User: The target is a putative LytTR family DNA-binding protein from Flavihumibacter petaseus.

Target sequence: MENETIMQIDQIWVRKRGSLIPVPVMAIQYISVVNQHCMIHAGEFTLQVRYNLGTLQEWLPNDVFFRVHRKYVVNAKFVTTLRRNSVNIGEMQFPLSRANRRRLFEVLSQNRIGRRRRKASKPGLGA

Starting nanobody, numbered sequentially: QVQLVESGGGVVQPGRSLRLSCAASGSTSGIILMGWYRQAPGKQRELVASILTRNGNTNYADSVKGRFTISRDNSKNTMYLQMNSLKPEDTAVYYCYAWGSSSGIYSSDSVGFYWGQGTQVTVSS

Here is the predicted structure of the unmutated complex.
């Protein structure tokens, strides 16, 4: 009954001036809402799409793209720094609520593979 | 105007390694993303790995994470896929791709995919 492949897409199609432009999902670093328009940011390209942010988020892998703010969805695979109230993709900084931080932290921690867990020797609480 | 040529495929035993290369030529200054797809017989094509050309950000399919490494030599316009710990399920035709503008002008009218011809990787005893 597992159908995880149904939720996986590798590109989206953006309509512009009568053309359909394929945008690889992996090129999308983040999605923003600016002046009521939903904008996809892929490398140096910013593309306006006709879908609202919620609809786009439903089509994108939900273990990769995370809503960090009412106006921003970020691709966790490109996150470079997770801070208390913000998240970075390189030098781009995004506001991050506490509710959204926990989910993003869990994903980043699970996929941080270089190091397993140093939990084998659990110290006390403090320092 | 962008041409991609893969090389490095072959037949190897499980647990071994291969390195694929993808040489880009033509008007390559507008390429933003490069990467690899693969397709096994009777299966849907699968994104394997990608790399942004300007900042080196990478992405991997979960099935290859920790085993495959994508890299790029900007001076040679060549992208590599180092494939370690190969498994029979990695058997597929591997296609390099690029996404961006062939004219060096970044606009939605000039942006698109460019594909290589593919190189076969077969992992079997």
């Amino acid at each position: 009954m597992e159908n995880e492949t149904i939720m996986q897409i590798d590109q989206i199609w953006v309509r512009k001036r009568g053309s359909l432009i394929p945008v690889p999902v992996m090129a999308i670093q983040y999605i923003s809402v600016v002046n009521q328009h939903c904008m996809i940011h892929a490398g140096e390209f910013t593309l306006q799409v006709r879908y609202n942010l919620g609809t786009l988020q439903e089509w994108l892998p939900n273990d990769v793209f995370f809503r960090v703010h009412r106006k921003y969805v970020v691709n966790a695979k490109f996150v470079t720094t997770l801070r208390r109230n913000s998240v970075n993709i390189g030098e781009m900084q995004f506001p991050l609520s506490r509710a959204n931080r926990r989910r993003l932290f869990e994903v980043l921690s699970q996929n941080r593979i270089g190091r397993r867990r140093r939990k084998a020797s659990k110290p006390g609480l403090g320092a | 105007q962008v041409q991609l040529v893969e090389s490095g495929g072959g037949v190897v035993q499980p647990g071994r390694s291969l390195r694929l290369s993808c040489a880009a030529s033509g008007s390559t200054s507008g390429i933003i993303l490069m990467g690899w797809y693969r397709q096994a017989p009777g299966k849907q094509r699968e994104l394997v790995a990608s790399i942004l050309t300007r900042n080196g950000n990478t992405n991997y399919a979960d099935s290859v994470k920790g085993r495959f490494t994508i890299s790029r030599d900007n001076s040679k316009n060549t992208m590599y896929l180092q494939m370690n710990s190969l498994k029979p399920e990695d058997t597929a035709v591997y296609y390099c791709y690029a996404w961006g503008s062939s004219s060096g002008i970044y606009s939605s009218d000039s942006v698109g995919f460019y594909w290589g011809q593919g190189t076969q990787v077969t992992v079997s005893s």

Every structure and every effect on binding here is a computer prediction, not a measurement.

In the first round, the binder changes I to F at position 32 and D to N at position 109. Is the predicted effect on affinity enhancing, neutral or detrimental?

Model: Neutral, so the starting design stays. In CDR1, I32 rests against the target's F45, whereas F32 lies against G43. In CDR3, D109 forms a salt bridge with the target's R17, while uncharged N109 only grazes K16 and R17. The mutations may each matter little, or they may offset each other.

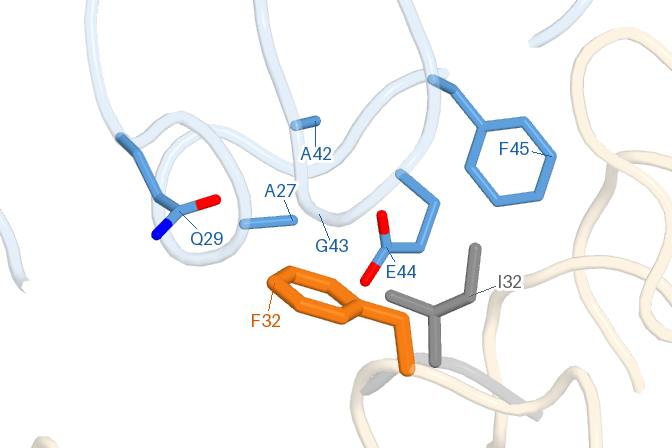
I to F at position 32 near target G43 and F45, with the old side chain gray, the new one orange and target residues blue. Only one of the repeated predictions is pictured each time, with dashes for its possible hydrogen bonds; a bond that most other predictions lack is treated as absent in the text.

User: Y to L at position 106: keep or toss, binding-wise?

Model: Either, as predicted binding is about the same, and the starting design remains. Y106 in CDR3 touches the target's F45, and leucine finds no lasting contact. That suggests this aromatic contact contributes little.

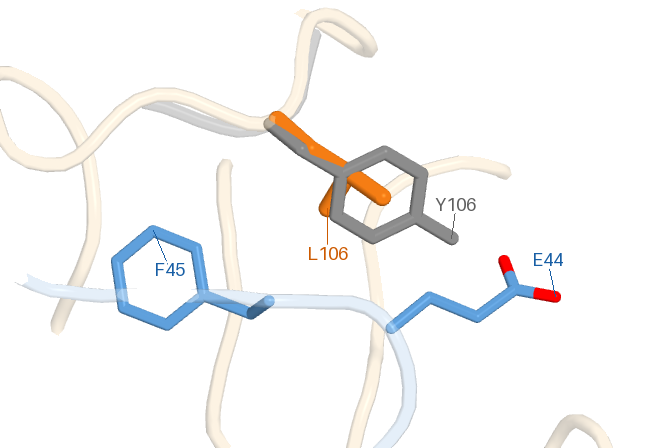
Y to L at position 106, with target E44 and F45.

User: What is the net effect of L to Y at position 52 together with S to M at position 108?

Model: A net gain in predicted binding, making this the best design so far. In CDR2, L52 sits against the target's Q29 and F78. Tyrosine keeps the F78 contact and hydrogen-bonds to Q29 and the backbone of G43. In CDR3, S108 touches the target's K16, and the longer, greasier methionine also reaches F45 and L47. The binder's N57 gains a hydrogen bond to the target's K77 backbone as well. Either mutation, or both, could be responsible.

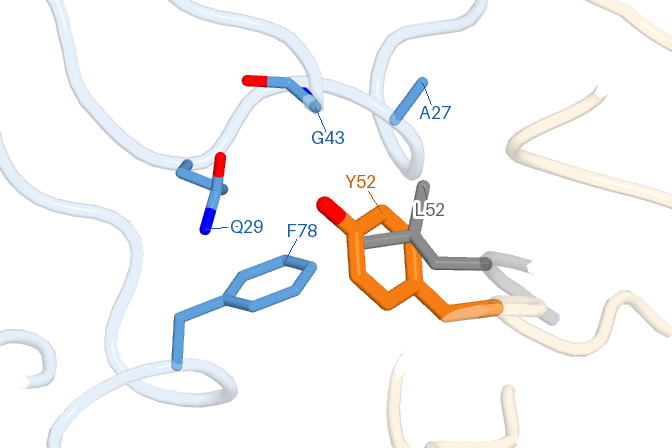
L to Y at position 52, with target Q29, G43 and F78.

User: How would you classify Y to F at position 52?

Model: Detrimental to predicted affinity, so Y52 stays. Phenylalanine still meets the target's F78 and lies against A27 and G43, but without a hydroxyl it loses the hydrogen bonds to Q29 and G43. The binder shifts, and its N57 lets go of the target's K77 backbone. The hydroxyl seems to help set the binder's position.

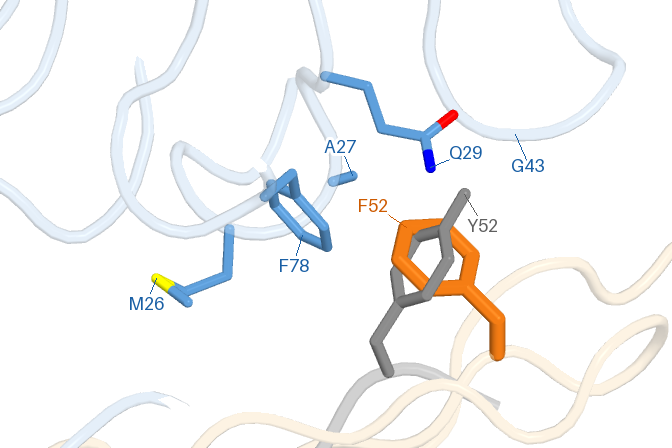
Y to F at position 52, with target A27, Q29, G43 and F78.

User: Keep or toss I to P at position 32?

Model: Toss; predicted binding worsens. In the best design so far, I32 touches the target's G43 and F45, while proline reaches only G43. Its compact ring probably covers less of this surface, and it may also constrain CDR1 awkwardly.

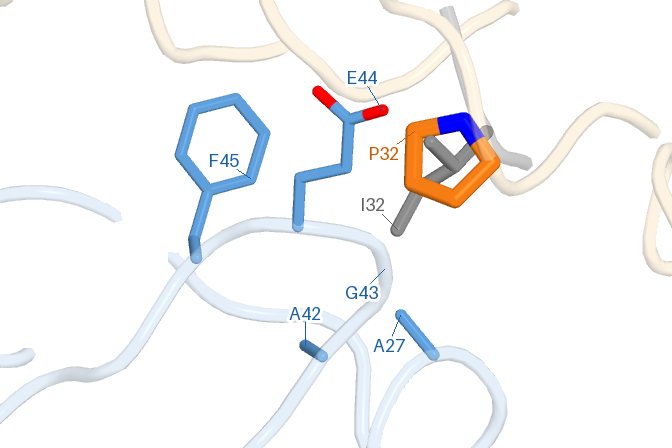
I to P at position 32, with target G43 and F45.

User: What is the net effect of W to I at position 99?

Model: A large predicted loss, so W99 stays. This CDR3 tryptophan nestles among the target's V23, P24, A27 and A42 and hydrogen-bonds to the backbone of P22. With isoleucine, the binder cannot be placed reliably. A small aliphatic side chain offers neither the broad ring nor its NH donor, which plausibly removes an anchor.

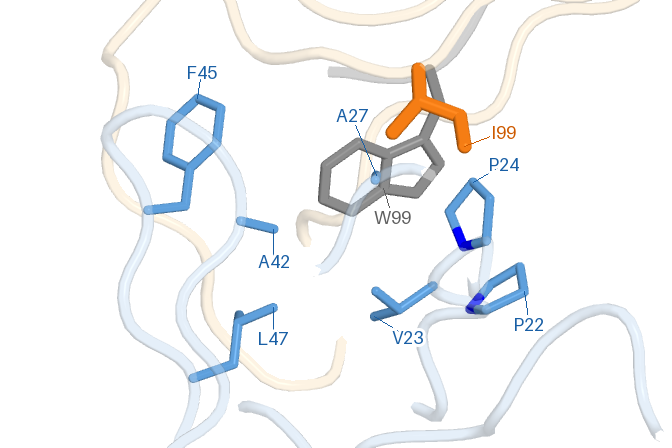
W to I at position 99, overlaid on the earlier pose, with target P22, V23, P24, A27 and A42.

User: Is G to L at position 112 enhancing, neutral or detrimental?

Model: Strongly detrimental in the prediction, so glycine stays. G112 in CDR3 has no persistent contact with the target, whereas leucine reaches I21 and F45. Those added hydrophobic contacts don't explain the loss. Perhaps the loop needs glycine's small size or backbone freedom.

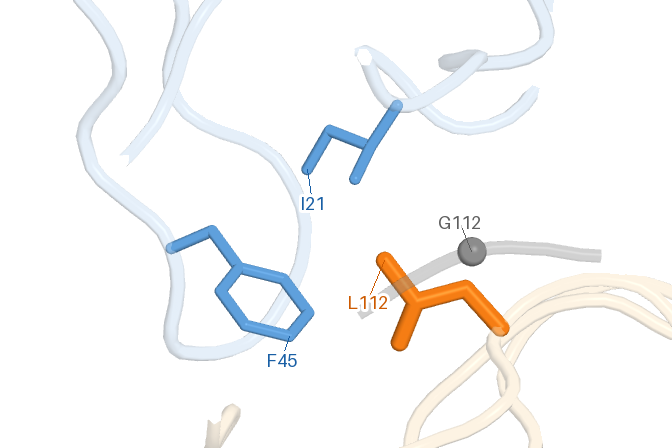
G to L at position 112, with target I21 and F45.

User: W to F at position 99: keep or toss?

Model: Toss; predicted binding is much worse. Phenylalanine retains the contacts with the target's V23, P24 and A27, but loses A42 and cannot hydrogen-bond to the P22 backbone. Taken with the isoleucine result, this suggests the site needs more than a hydrophobic or aromatic group: tryptophan's reach, its NH, or both.

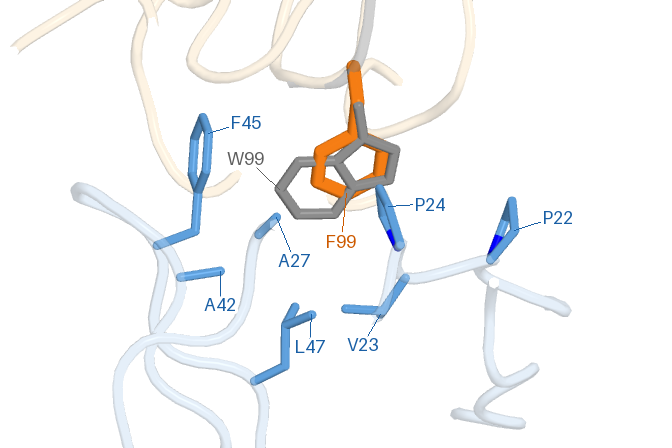
W to F at position 99, with target P22, V23, P24, A27 and A42.

User: What is the net effect of I to F at position 32, this time alone on the best design so far?

Model: A net gain in predicted binding, and F32 is carried forward. Where isoleucine touches the target's G43 and F45, the larger ring spans A27, Q29, G43 and F78. The binder settles differently, with its Y52 now hydrogen-bonding to the target's N75 and M26 backbone.

The same mutation brought no gain in the first round, but there it came with N109 and without Y52 or M108. Its value apparently depends on the surrounding sequence.

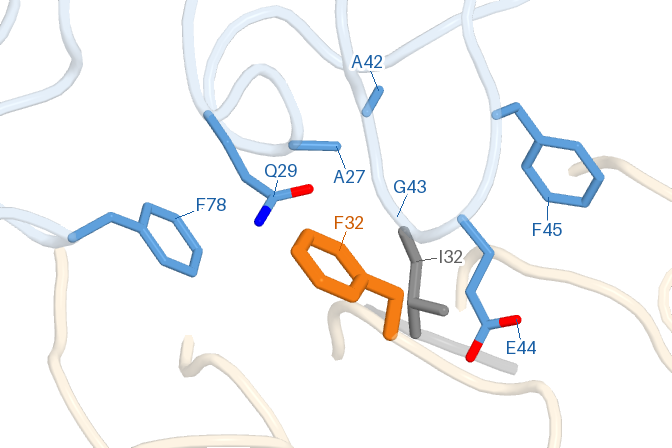
I to F at position 32, with target A27, Q29, G43, F45 and F78.

User: How does N to E at position 57 affect affinity?

Model: It is predicted to be strongly detrimental, so N57 stays. This CDR2 asparagine hydrogen-bonds to the backbone of the target's K77, and with glutamate no dependable binding arrangement emerges. Glutamate is longer, charged and unable to donate a side-chain hydrogen bond, so it likely cannot replace the amide.

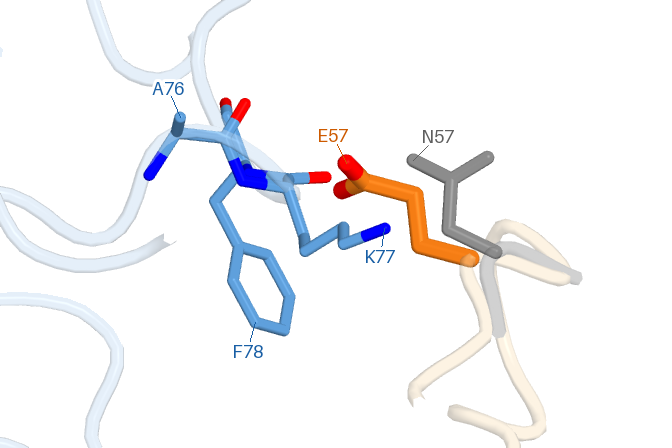
N to E at position 57, overlaid on the earlier pose, with target A76, K77 and F78.

User: Y to V at position 52 with Y to F at position 106: keep or toss?

Model: Toss both; predicted binding worsens. Y52 lies against the target's M26, K77 and F78, with hydrogen bonds to N75 and the M26 backbone. Valine retains only F78. Y106 touches the target's E44, F106 makes no consistent contact, and the binder moves. The earlier rounds at these positions make losing Y52 the likelier cause, though this pair doesn't isolate it.

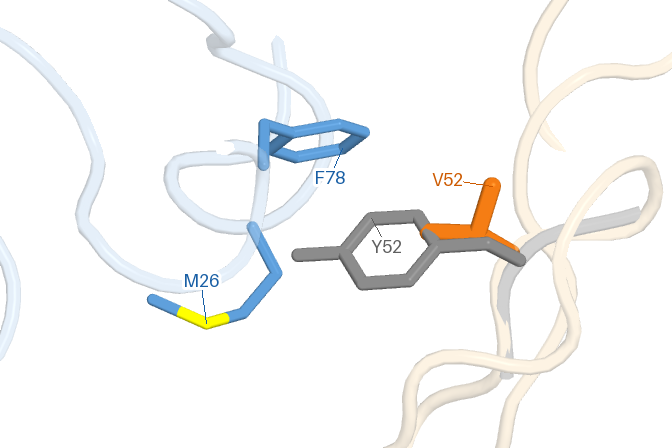
Y to V at position 52, with the old binder overlaid on the new pose, beside target M26 and F78.

User: What is the net effect of V to P at position 111?

Model: A net gain in predicted binding, so P111 joins the best design so far. Valine and proline at this CDR3 position both contact the target's I21 and F45, and the binder's M108 actually loses touch with F45. The contacts therefore don't account for the gain. Proline may stiffen the loop in a suitable shape while still presenting a nonpolar surface.

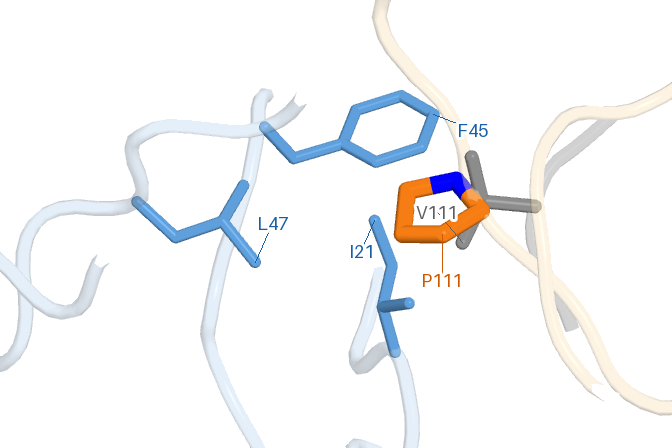
V to P at position 111, with target I21, F45 and L47.

User: How would you classify L to G at position 33 combined with W to R at position 99?

Model: Strongly detrimental to predicted affinity, so neither is kept. L33 in CDR1 covers the target's P24, M26 and A27, next to where W99 sits. The variant has no trustworthy placement on the target. Glycine removes a hydrophobic side chain, and arginine brings charge to a nonpolar patch. Since the other W99 replacements also fare badly, the cost of losing L33 remains unknown.

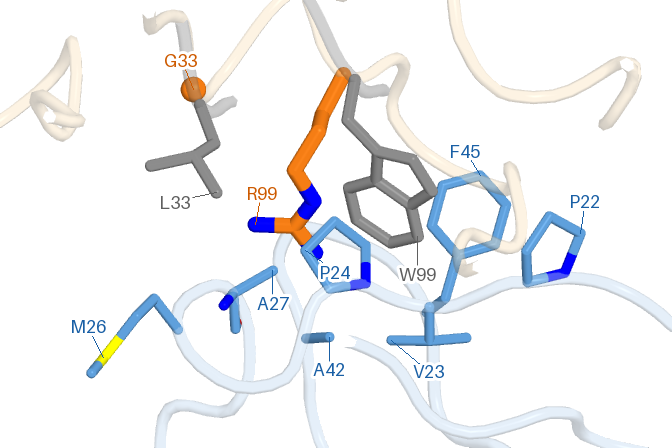
W to R at position 99 and L to G at position 33, overlaid on the earlier pose, with target P22, P24, M26 and A27.

User: Keep or toss S to Q at position 110?

Model: Either; predicted binding hardly changes, and serine stays. S110 in CDR3 only brushes the target's I21 and F45. The longer glutamine rests against K16 and I21, and the binder's D109 comes to touch F45. These extra contacts seem too peripheral to matter.

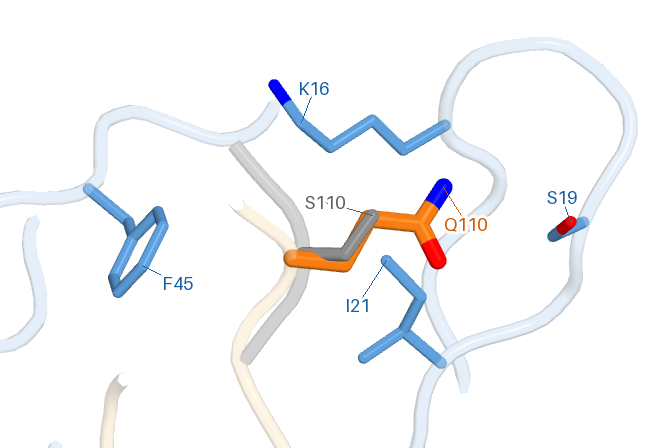
S to Q at position 110, with target K16, I21 and F45.

User: What is the net effect of N to S at position 55?

Model: A large loss in predicted binding, so N55 stays. Like N57, this CDR2 asparagine hydrogen-bonds to the target's K77 backbone. Serine, probably too short to reach, makes no stable contact. The binder's Y52 also loses its hydrogen bond to the target's N75, suggesting that these CDR2 interactions support one another.

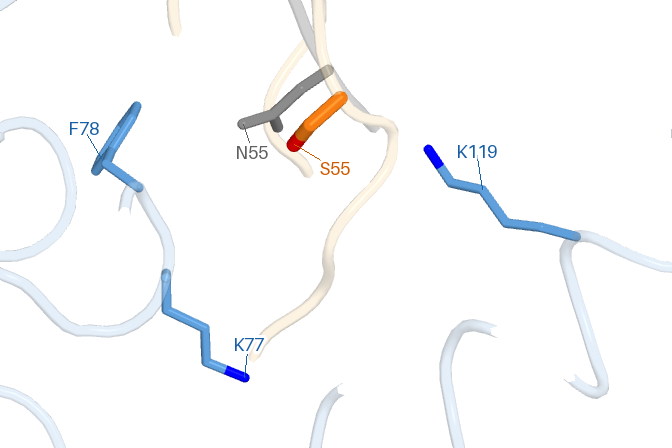
N to S at position 55, with target K77 and F78.

User: Is N to D at position 57 enhancing, neutral or detrimental?

Model: Strongly detrimental by prediction, and N57 is retained. Aspartate trades the hydrogen bond to the target's K77 backbone for a salt bridge with that lysine. The binder repositions, its N55 and T58 lose their hydrogen bonds to K77, and its Y37 loses one to the target's D10. Since glutamate also fares badly, the position appears to need a neutral hydrogen-bond donor more than a complementary charge.

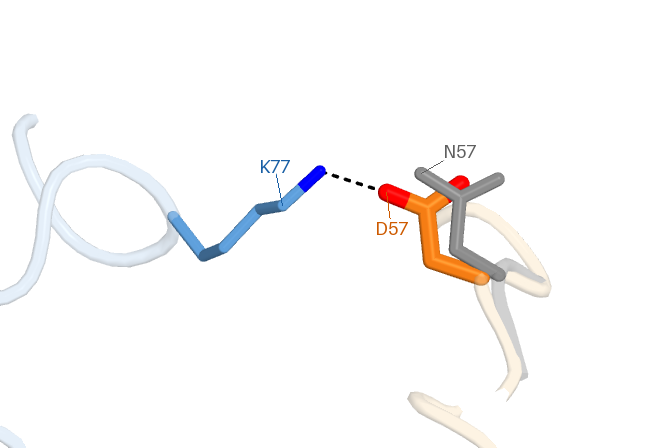
N to D at position 57, with the old binder overlaid on the new pose, beside target K77.

User: Which design is best overall, and what does this target want from a binder?

Model: The best carries I to F at position 32, L to Y at position 52, S to M at position 108 and V to P at position 111. It is predicted to bind far better than the start, with a confidently modelled interface.

Final sequence: QVQLVESGGGVVQPGRSLRLSCAASGSTSGIFLMGWYRQAPGKQRELVASIYTRNGNTNYADSVKGRFTISRDNSKNTMYLQMNSLKPEDTAVYYCYAWGSSSGIYSMDSPGFYWGQGTQVTVSS

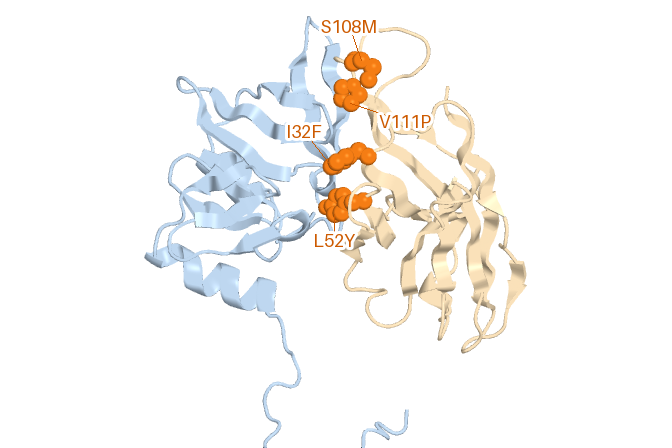
The final complex, with the target pale blue, the binder pale orange and the side chains that differ from the start as orange spheres.

The predictions favor a hydrophobic center around the target's P22 to A27. Tryptophan at binder position 99 fits there and bonds to the P22 backbone. L33 and F113 lie alongside, though neither is tested alone.

In CDR2, they favor tyrosine at 52, with its ring against the target's F78 and its hydroxyl available for hydrogen bonds. Asparagines at 55 and 57 hold the target's K77 backbone. With Y52 and M108 present, phenylalanine at 32 is preferred, bridging the target's A27, Q29, G43 and F78. In CDR3, proline at 111 suits the target's I21 and F45, with glycine kept at 112. Positions 106 and 110 look more tolerant, and M108's own contribution is unresolved.

The predictions disfavor replacing W99, removing the hydroxyl at 52, shortening N55, and placing an acid at 57, proline at 32 or leucine at 112. A new salt bridge or hydrophobic contact is no guarantee of better predicted binding, especially when it displaces the existing hydrogen bonds.